# Reshaping a minibinder for FliJ

The target is the flagellar export protein FliJ from Paenibacillus.

Target sequence: MRFAYPLQKIVDLKANEKKQAESSLSQAISFLNEEERKRDELSQAKLSLQEQLTGENAEKLAVSEMMLIQQYIDHLDDQIRKTGMSIVQAERAVESRRQQLTERMVDEKVWVKAREKAHSAHKERVEKQSQNQLDDLALARRRNA

Starting minibinder: PSIREFLRMIEEIIDELERPPPGSIKERVKALRLVFDPIEIDLRRNPDPEAEEQAERVLRRLERAERYAAQ

Predicted starting complex, target first:
Amino acid sequence: MRFAYPLQKIVDLKANEKKQAESSLSQAISFLNEEERKRDELSQAKLSLQEQLTGENAEKLAVSEMMLIQQYIDHLDDQIRKTGMSIVQAERAVESRRQQLTERMVDEKVWVKAREKAHSAHKERVEKQSQNQLDDLALARRRNA
Amino acid sequence: PSIREFLRMIEEIIDELERPPPGSIKERVKALRLVFDPIEIDLRRNPDPEAEEQAERVLRRLERAERYAAQ
Repeated sequence: MRFAYPLQKIVDLKANEKKQAESSLSQAISFLNEEERKRDELSQAKLSLQEQLTGENAEKLAVSEMMLIQQYIDHLDDQIRKTGMSIVQAERAVESRRQQLTERMVDEKVWVKAREKAHSAHKERVEKQSQNQLDDLALARRRNA
Repeated sequence: PSIREFLRMIEEIIDELERPPPGSIKERVKALRLVFDPIEIDLRRNPDPEAEEQAERVLRRLERAERYAAQ
């Protein structure tokens, strides 16, 4: 016999809310990873330019080139600082979305457990009904014999 | 300085390199490339049509200077 749960629409709603929270968390993590990559790229560019201002390399540069490089390093430092603040905010967003997902997981678990309990009770009723029919047939056979 | 100002500074330095050569051009052109490449990345993130046209001109001139420096 098939099991049709009367409150299945509510179970489906809670599953969908969890799925939406999972997507929201995934988007927040993706943004954080993008910001971290941006910081790493800015840092690498800064290191490469700093190498040009040291040792043998610096001796081969005109003053105008040294000034350009230093001014652009200062620009990169500002961008690295701003990206660092963005990373802190992105980390907070990831934690907030993780918390929201946990709440939706708990909500869904309540409804999934209720459905499983109803399913188990249905299965027991069907098994008892089937056993009663077999007992009735066995009793009828004894009376005819 | 704005990205347009950095691009203008690069063009002015290239103009200086196209006059009678002082010392080693190779290291000087390499330094300009190290500033230009991150500028181009920044423009992809923050589009500015005038700066993009200027960057294209700078790129062509920088590539020409790089080929000359490689001789």

All structures and binding outcomes here are computed predictions, not measurements.

Once L17H is made, the binder is predicted to grip FliJ more loosely than the starting design does. The replacement puts a more polar ring in place of a leucine in the binder's first helix. Neither version can be placed reliably on the target, so contacts cannot explain the drop. The starting sequence remains the working design.

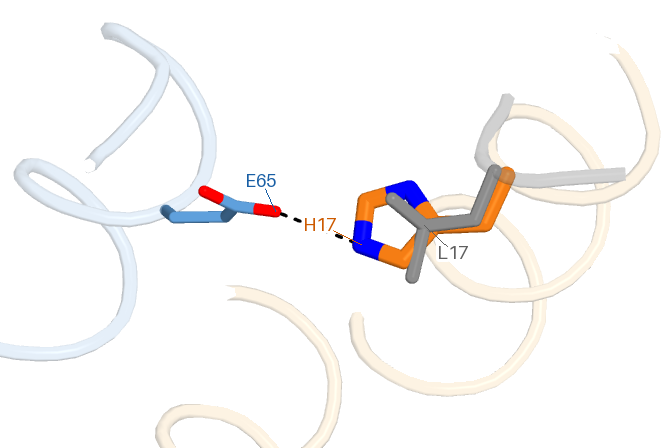
L17H beside target Glu65, with the old side chain in gray, the new one in orange and the target in blue. Dashes in these pictures mark polar contacts in a single prediction; the description keeps to bonds found in a majority of the models.

There is reason to expect that I10L/A31F/V35I/R45K makes binding weaker. Three replacements are conservative, while A31F adds a large ring to the second helix. The binding arrangement is still uncertain, and the variant is dropped with no single replacement to blame.

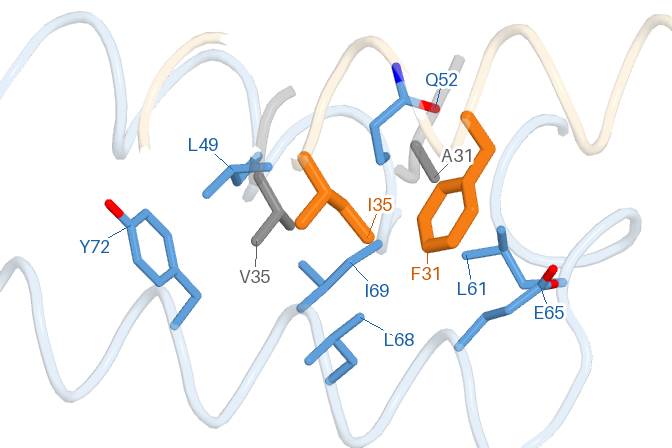
V35I and A31F with target Leu49, Gln52, Leu61, Glu65, Leu68, Ile69 and Tyr72.

For I13M/P38E/Q54E/A65L, the prediction is a tighter binder, and it becomes the working design. A credible complex now emerges. The binder's flexible, nonpolar Met13 rests against target Ser64 and Leu68, while its Glu38 meets target Ala45 and Tyr72, making a backbone hydrogen bond to the tyrosine. Removing a proline may also steady the second helix. Glu54 and Leu65, in the binder's third helix, make no lasting contact. The four replacements arrive together, so none can claim the gain.

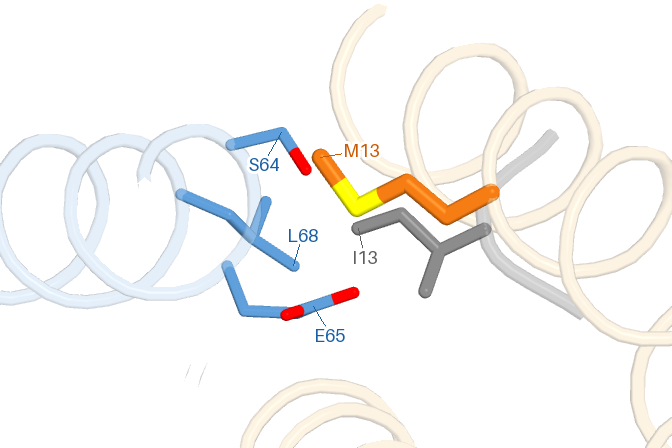
I13M with target Ser64, Glu65 and Leu68.

Variant K26G, modelled against the target, shows a gain in affinity and is carried forward. Neither lysine nor glycine at this second-helix position keeps in touch with FliJ, so the contacts offer no explanation.

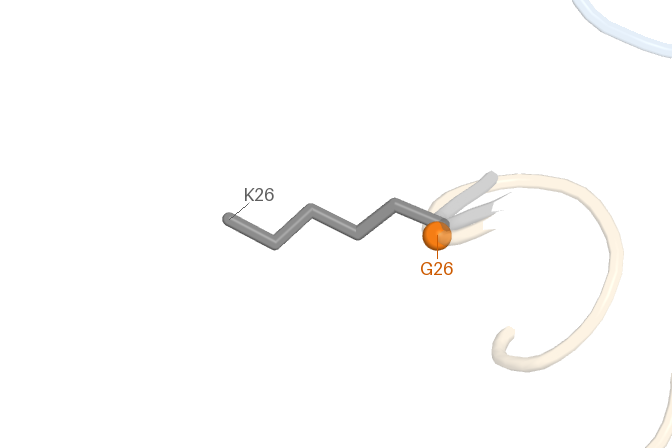
K26G, with no target residue near enough to draw.

Consider I39M. Relative to the working design, predicted affinity is sharply lowered. Ile39, in the binder's second helix, leans on target Tyr72. Methionine keeps that contact and even adds a backbone hydrogen bond, so the loss has no obvious source. Perhaps the stiffer, branched isoleucine fits the ring better.

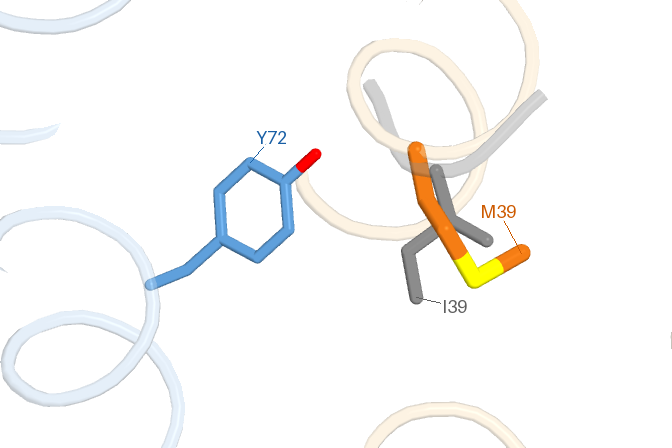
I39M with target Tyr72.

Basically, I10Y pushes predicted binding far downward. Ile10, in the binder's first helix, sits against target Leu68, which the tyrosine only grazes. Binder Ile3 and Met9 pick up contacts with target His75 and Gln71 respectively, but binder Val35 loses its hold on target Leu68, Ile69 and Tyr72. The bulky ring seems to shift the binder away from this hydrophobic patch.

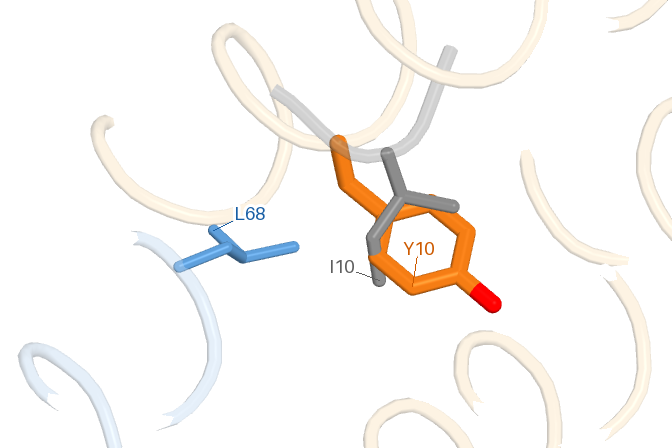
I10Y with target Leu68.

Once E27A is made, the binder is expected to grip FliJ more tightly, and the replacement joins the working design. This second-helix position touches target Lys60 before and after, and binder Ala31 now reaches target Glu65. Giving up an acid beside a lysine might sound costly, but no salt bridge was modelled there. A small, neutral side chain may let the helix settle closer.

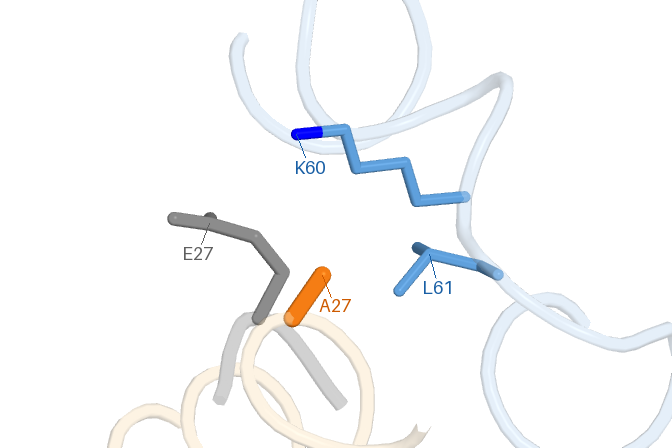
E27A with target Lys60 and Leu61.

There is reason to expect that M9I/R28T/E38F/R45M makes binding much weaker. The variant has no reliable placement on FliJ. It removes two salt bridges, from binder Arg28 to target Glu65 and from binder Arg45 to target Glu41. It also alters the side chains through which binder Met9 meets target Leu68 and binder Glu38 meets target Ala45 and Tyr72. Any of these could matter.

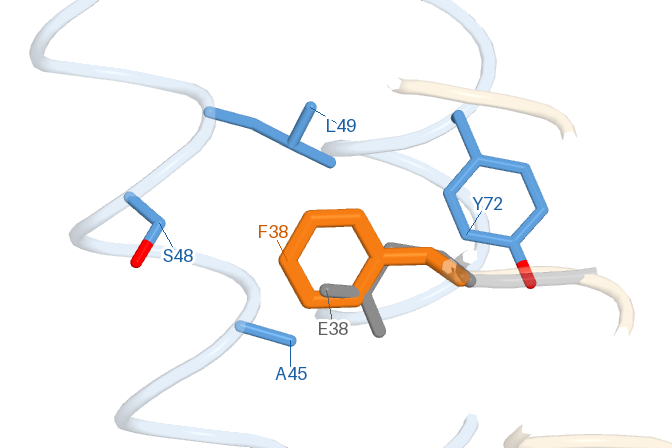
E38F with target Ala45, Ser48, Leu49 and Tyr72.

For F6I/I10Q/A31D/D42E, the forecast is a far looser binder, with no convincing complex. In the working design, Phe6 and Ile10 both cover target Leu68, and binder Asp42 hydrogen-bonds to target His75 and Gln79. The variant shrinks the first, makes the second polar and lengthens the third. It also puts an acid where binder Ala31 faced target Glu65, inviting repulsion. These effects cannot be separated.

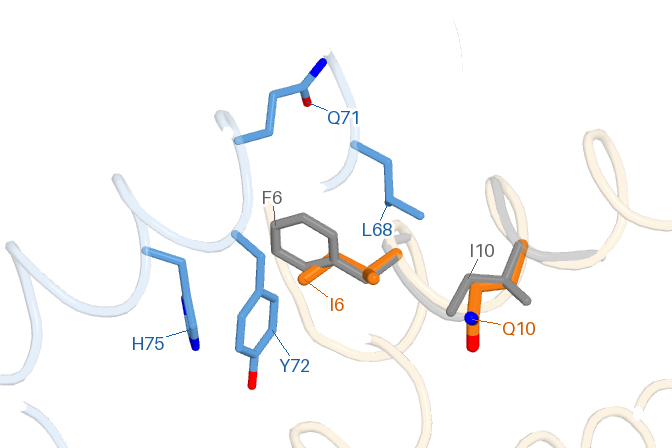
F6I and I10Q, overlaid on the earlier design's pose, with target Leu68, Gln71, Tyr72 and His75.

Variant K30R shows essentially no change in computed affinity. The replacement preserves a positive charge in the second helix, and neither side chain steadily engages the target. The working design keeps Lys30.

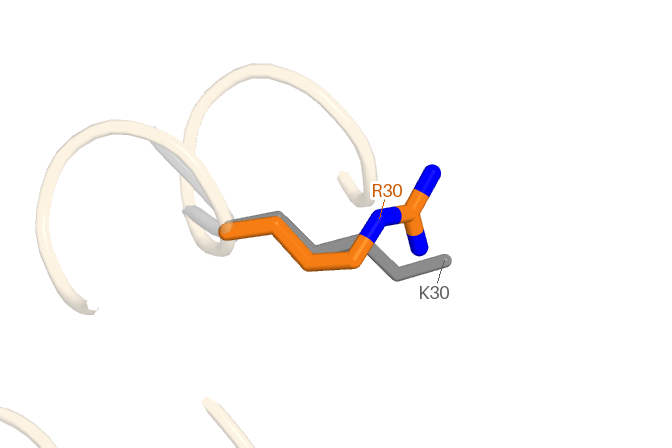
K30R, with no target residue close enough to show.

Consider E52G. Predicted affinity is neither appreciably raised nor lowered. This third-helix position makes no lasting contact with either side chain, which may be why losing the charge matters little. The binder keeps Glu52.

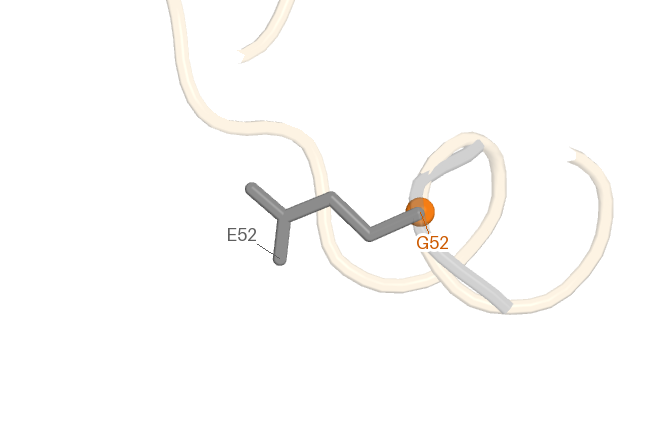
E52G, with no target residue within drawing range.

Put simply, I3G pushes modelled binding downward. Binder Ile3 only brushes target Tyr72 and His75, and glycine gives up even that. Further along, binder Ile10 loses target Leu68 and binder Ala31 loses target Glu65. Glycine may loosen the start of the first helix and change how the whole binder sits.

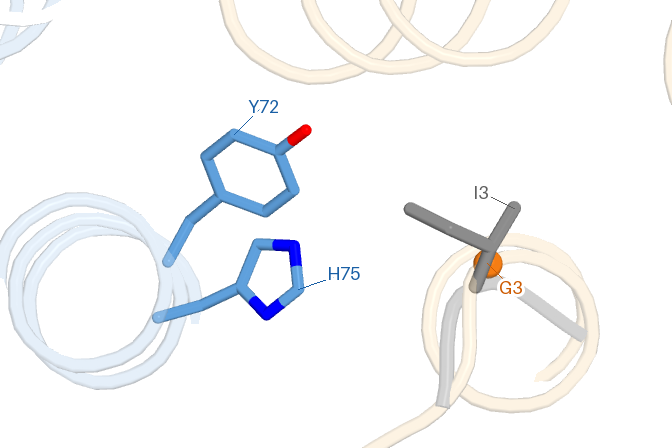
I3G with target Tyr72 and His75.

Once F6V is made, the binder is predicted to hold FliJ more loosely than the working design does. From the first helix, the Phe6 ring spans target Leu68, Gln71, Tyr72 and His75, whereas valine reaches only Tyr72. Binder Pro1 gains contact with target Gln71 and His75, including a backbone hydrogen bond to the histidine, but this apparently cannot replace the broad aromatic surface.

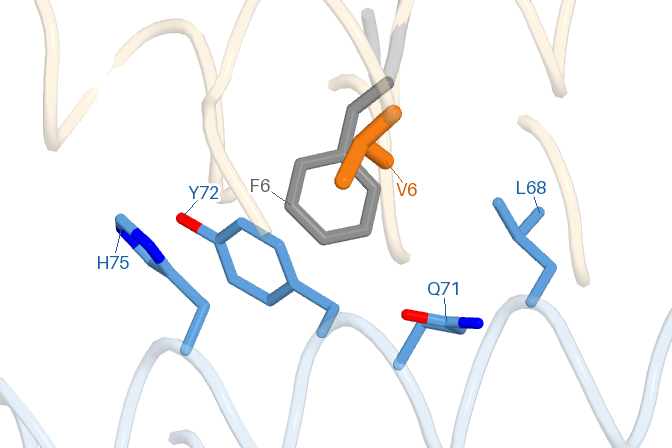
F6V with target Leu68, Gln71, Tyr72 and His75.

There is reason to expect that R28L/L32M/L34F/E38Y weakens binding greatly, leaving no dependable complex. All four replacements lie in the second helix. Leucine cannot reproduce the salt bridge from binder Arg28 to target Glu65, and methionine replaces binder Leu32, which skimmed target Glu65 and Leu68. Large rings arrive where binder Leu34 met target Gln52 and binder Glu38 met target Ala45 and Tyr72. Lost charge pairing and crowding are both plausible causes.

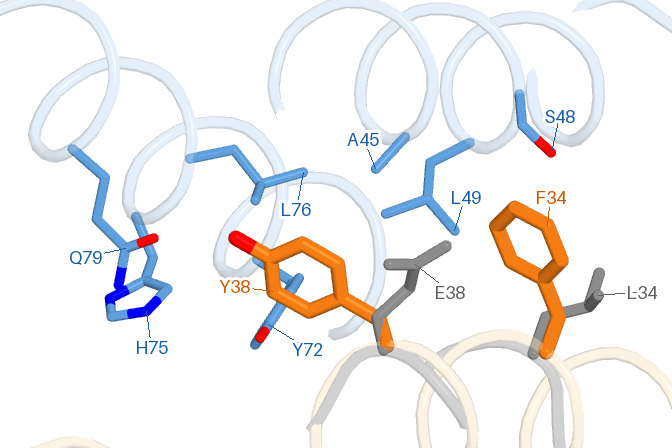
E38Y and L34F, overlaid on the earlier design's pose, with target residues including Ala45, Leu49, Tyr72 and His75.

For M13Q/L34A/I41A/E53R, the prediction is a looser binder. Binder Met13 lies across target Ser64, Glu65 and Leu68, while the polar glutamine keeps only Ser64, adding a hydrogen bond to it. Binder Ala34 still reaches target Gln52, and binder positions 41 and 53 make no steady contact either way. Binder Ile10 and Val35 also let go of target Leu68, and binder Ala31 of target Glu65. Uncovering Leu68 may explain the loss, though no replacement is isolated.

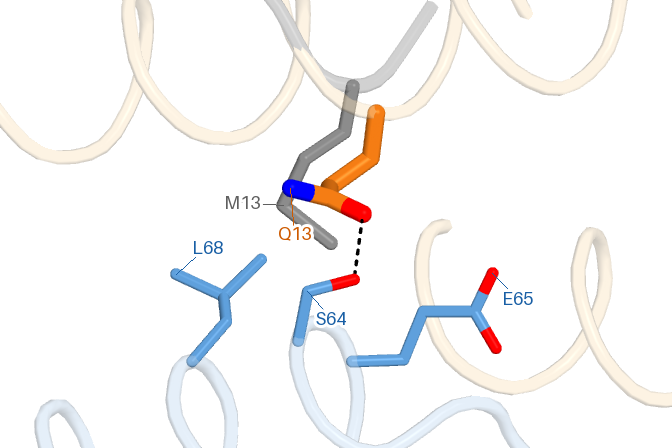
M13Q with target Ser64, Glu65 and Leu68.

Variant L17K shows a large loss in computed affinity. Binder Leu17 barely reaches target Glu65, so lysine might seem to offer a salt bridge, yet the binder no longer finds a clear placement. Since histidine also fared worse here, leucine's hydrophobic side chain may be supporting the binder's own fold.

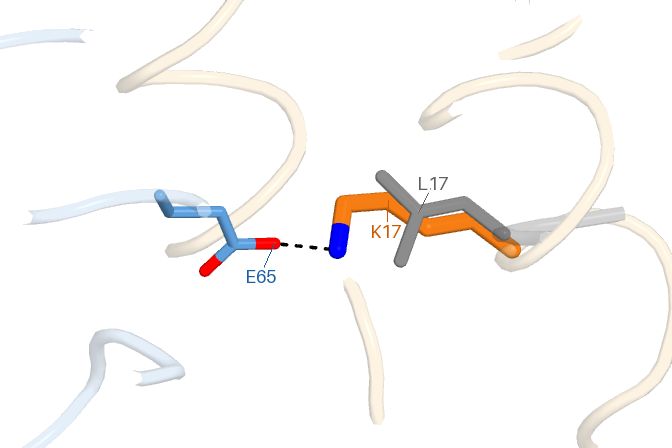
L17K with target Glu65.

Consider R28V/A31V/A55L/E66R. Predicted affinity falls far below that of the working design, and the complex becomes uncertain. Binder Arg28 had lain against target Leu61 and paired with target Glu65, and valine has neither its reach nor its charge. Binder Val31 adds bulk facing that same glutamate, while the two third-helix positions had no steady contact. Disruption around Glu65 is a reasonable but unproven explanation.

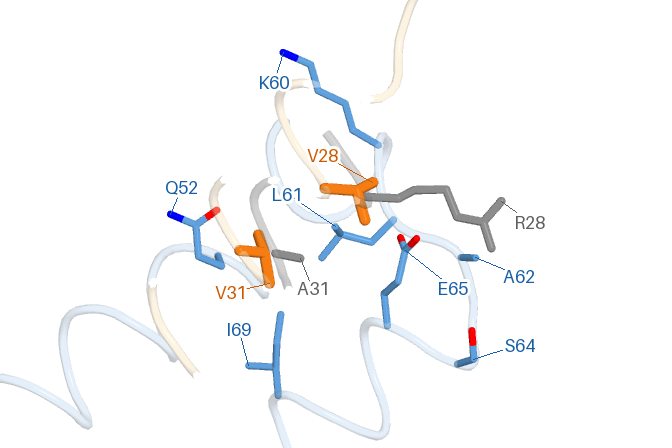
R28V and A31V with target residues including Lys60, Leu61, Glu65 and Ile69.

The best design overall is the working design carrying I13M/K26G/E27A/P38E/Q54E/A65L. It is predicted to bind far better than the start, with a confidently modelled interface formed by its first two helices.

Final sequence: PSIREFLRMIEEMIDELERPPPGSIGARVKALRLVFDEIEIDLRRNPDPEAEEEAERVLRRLERLERYAAQ

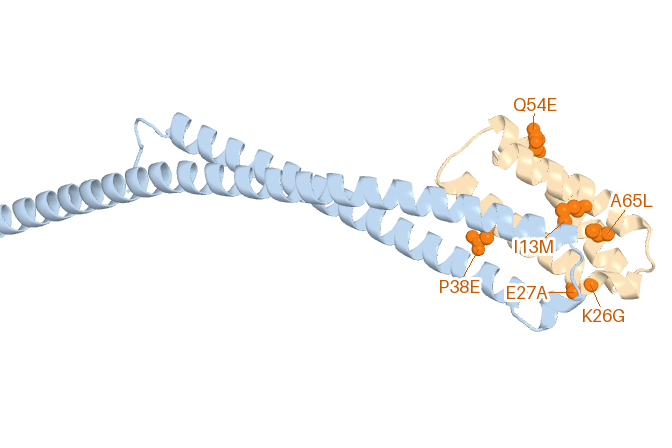
The final complex, with FliJ in pale blue, the binder in pale orange and the side chains that differ from the start as orange spheres.

The predictions favor a binder that covers FliJ's Leu68, Ile69 and Tyr72 with well-fitted nonpolar side chains. On the binder, that means an aromatic ring at position 6, methionines at 9 and 13, and branched residues at Ile10, Val35 and Ile39. Single replacements support Phe6, Ile10 and Ile39 most directly, and suggest that shape matters as well as hydrophobicity.

Around that patch, the favored binder offers polar partners: Arg28 for target Glu65, Arg45 for target Glu41, and Asp42 for target His75 and Gln79. It also sets Glu38 against target Ala45 and Tyr72, and Leu34 against target Gln52. These preferences rest on modelled contacts and combined replacements, so they are less certain. Small side chains appear to suit binder positions 27 and 31, facing target Lys60 and Glu65, and glycine is favored over lysine at binder position 26.

The predictions argue against shrinking the binder's Phe6, putting tyrosine at its position 10 or methionine at 39, and against the combinations that remove Arg28 or enlarge Ala31. They also favor keeping the binder's Ile3 and Leu17, since a residue that hardly touches the target can still be costly to replace.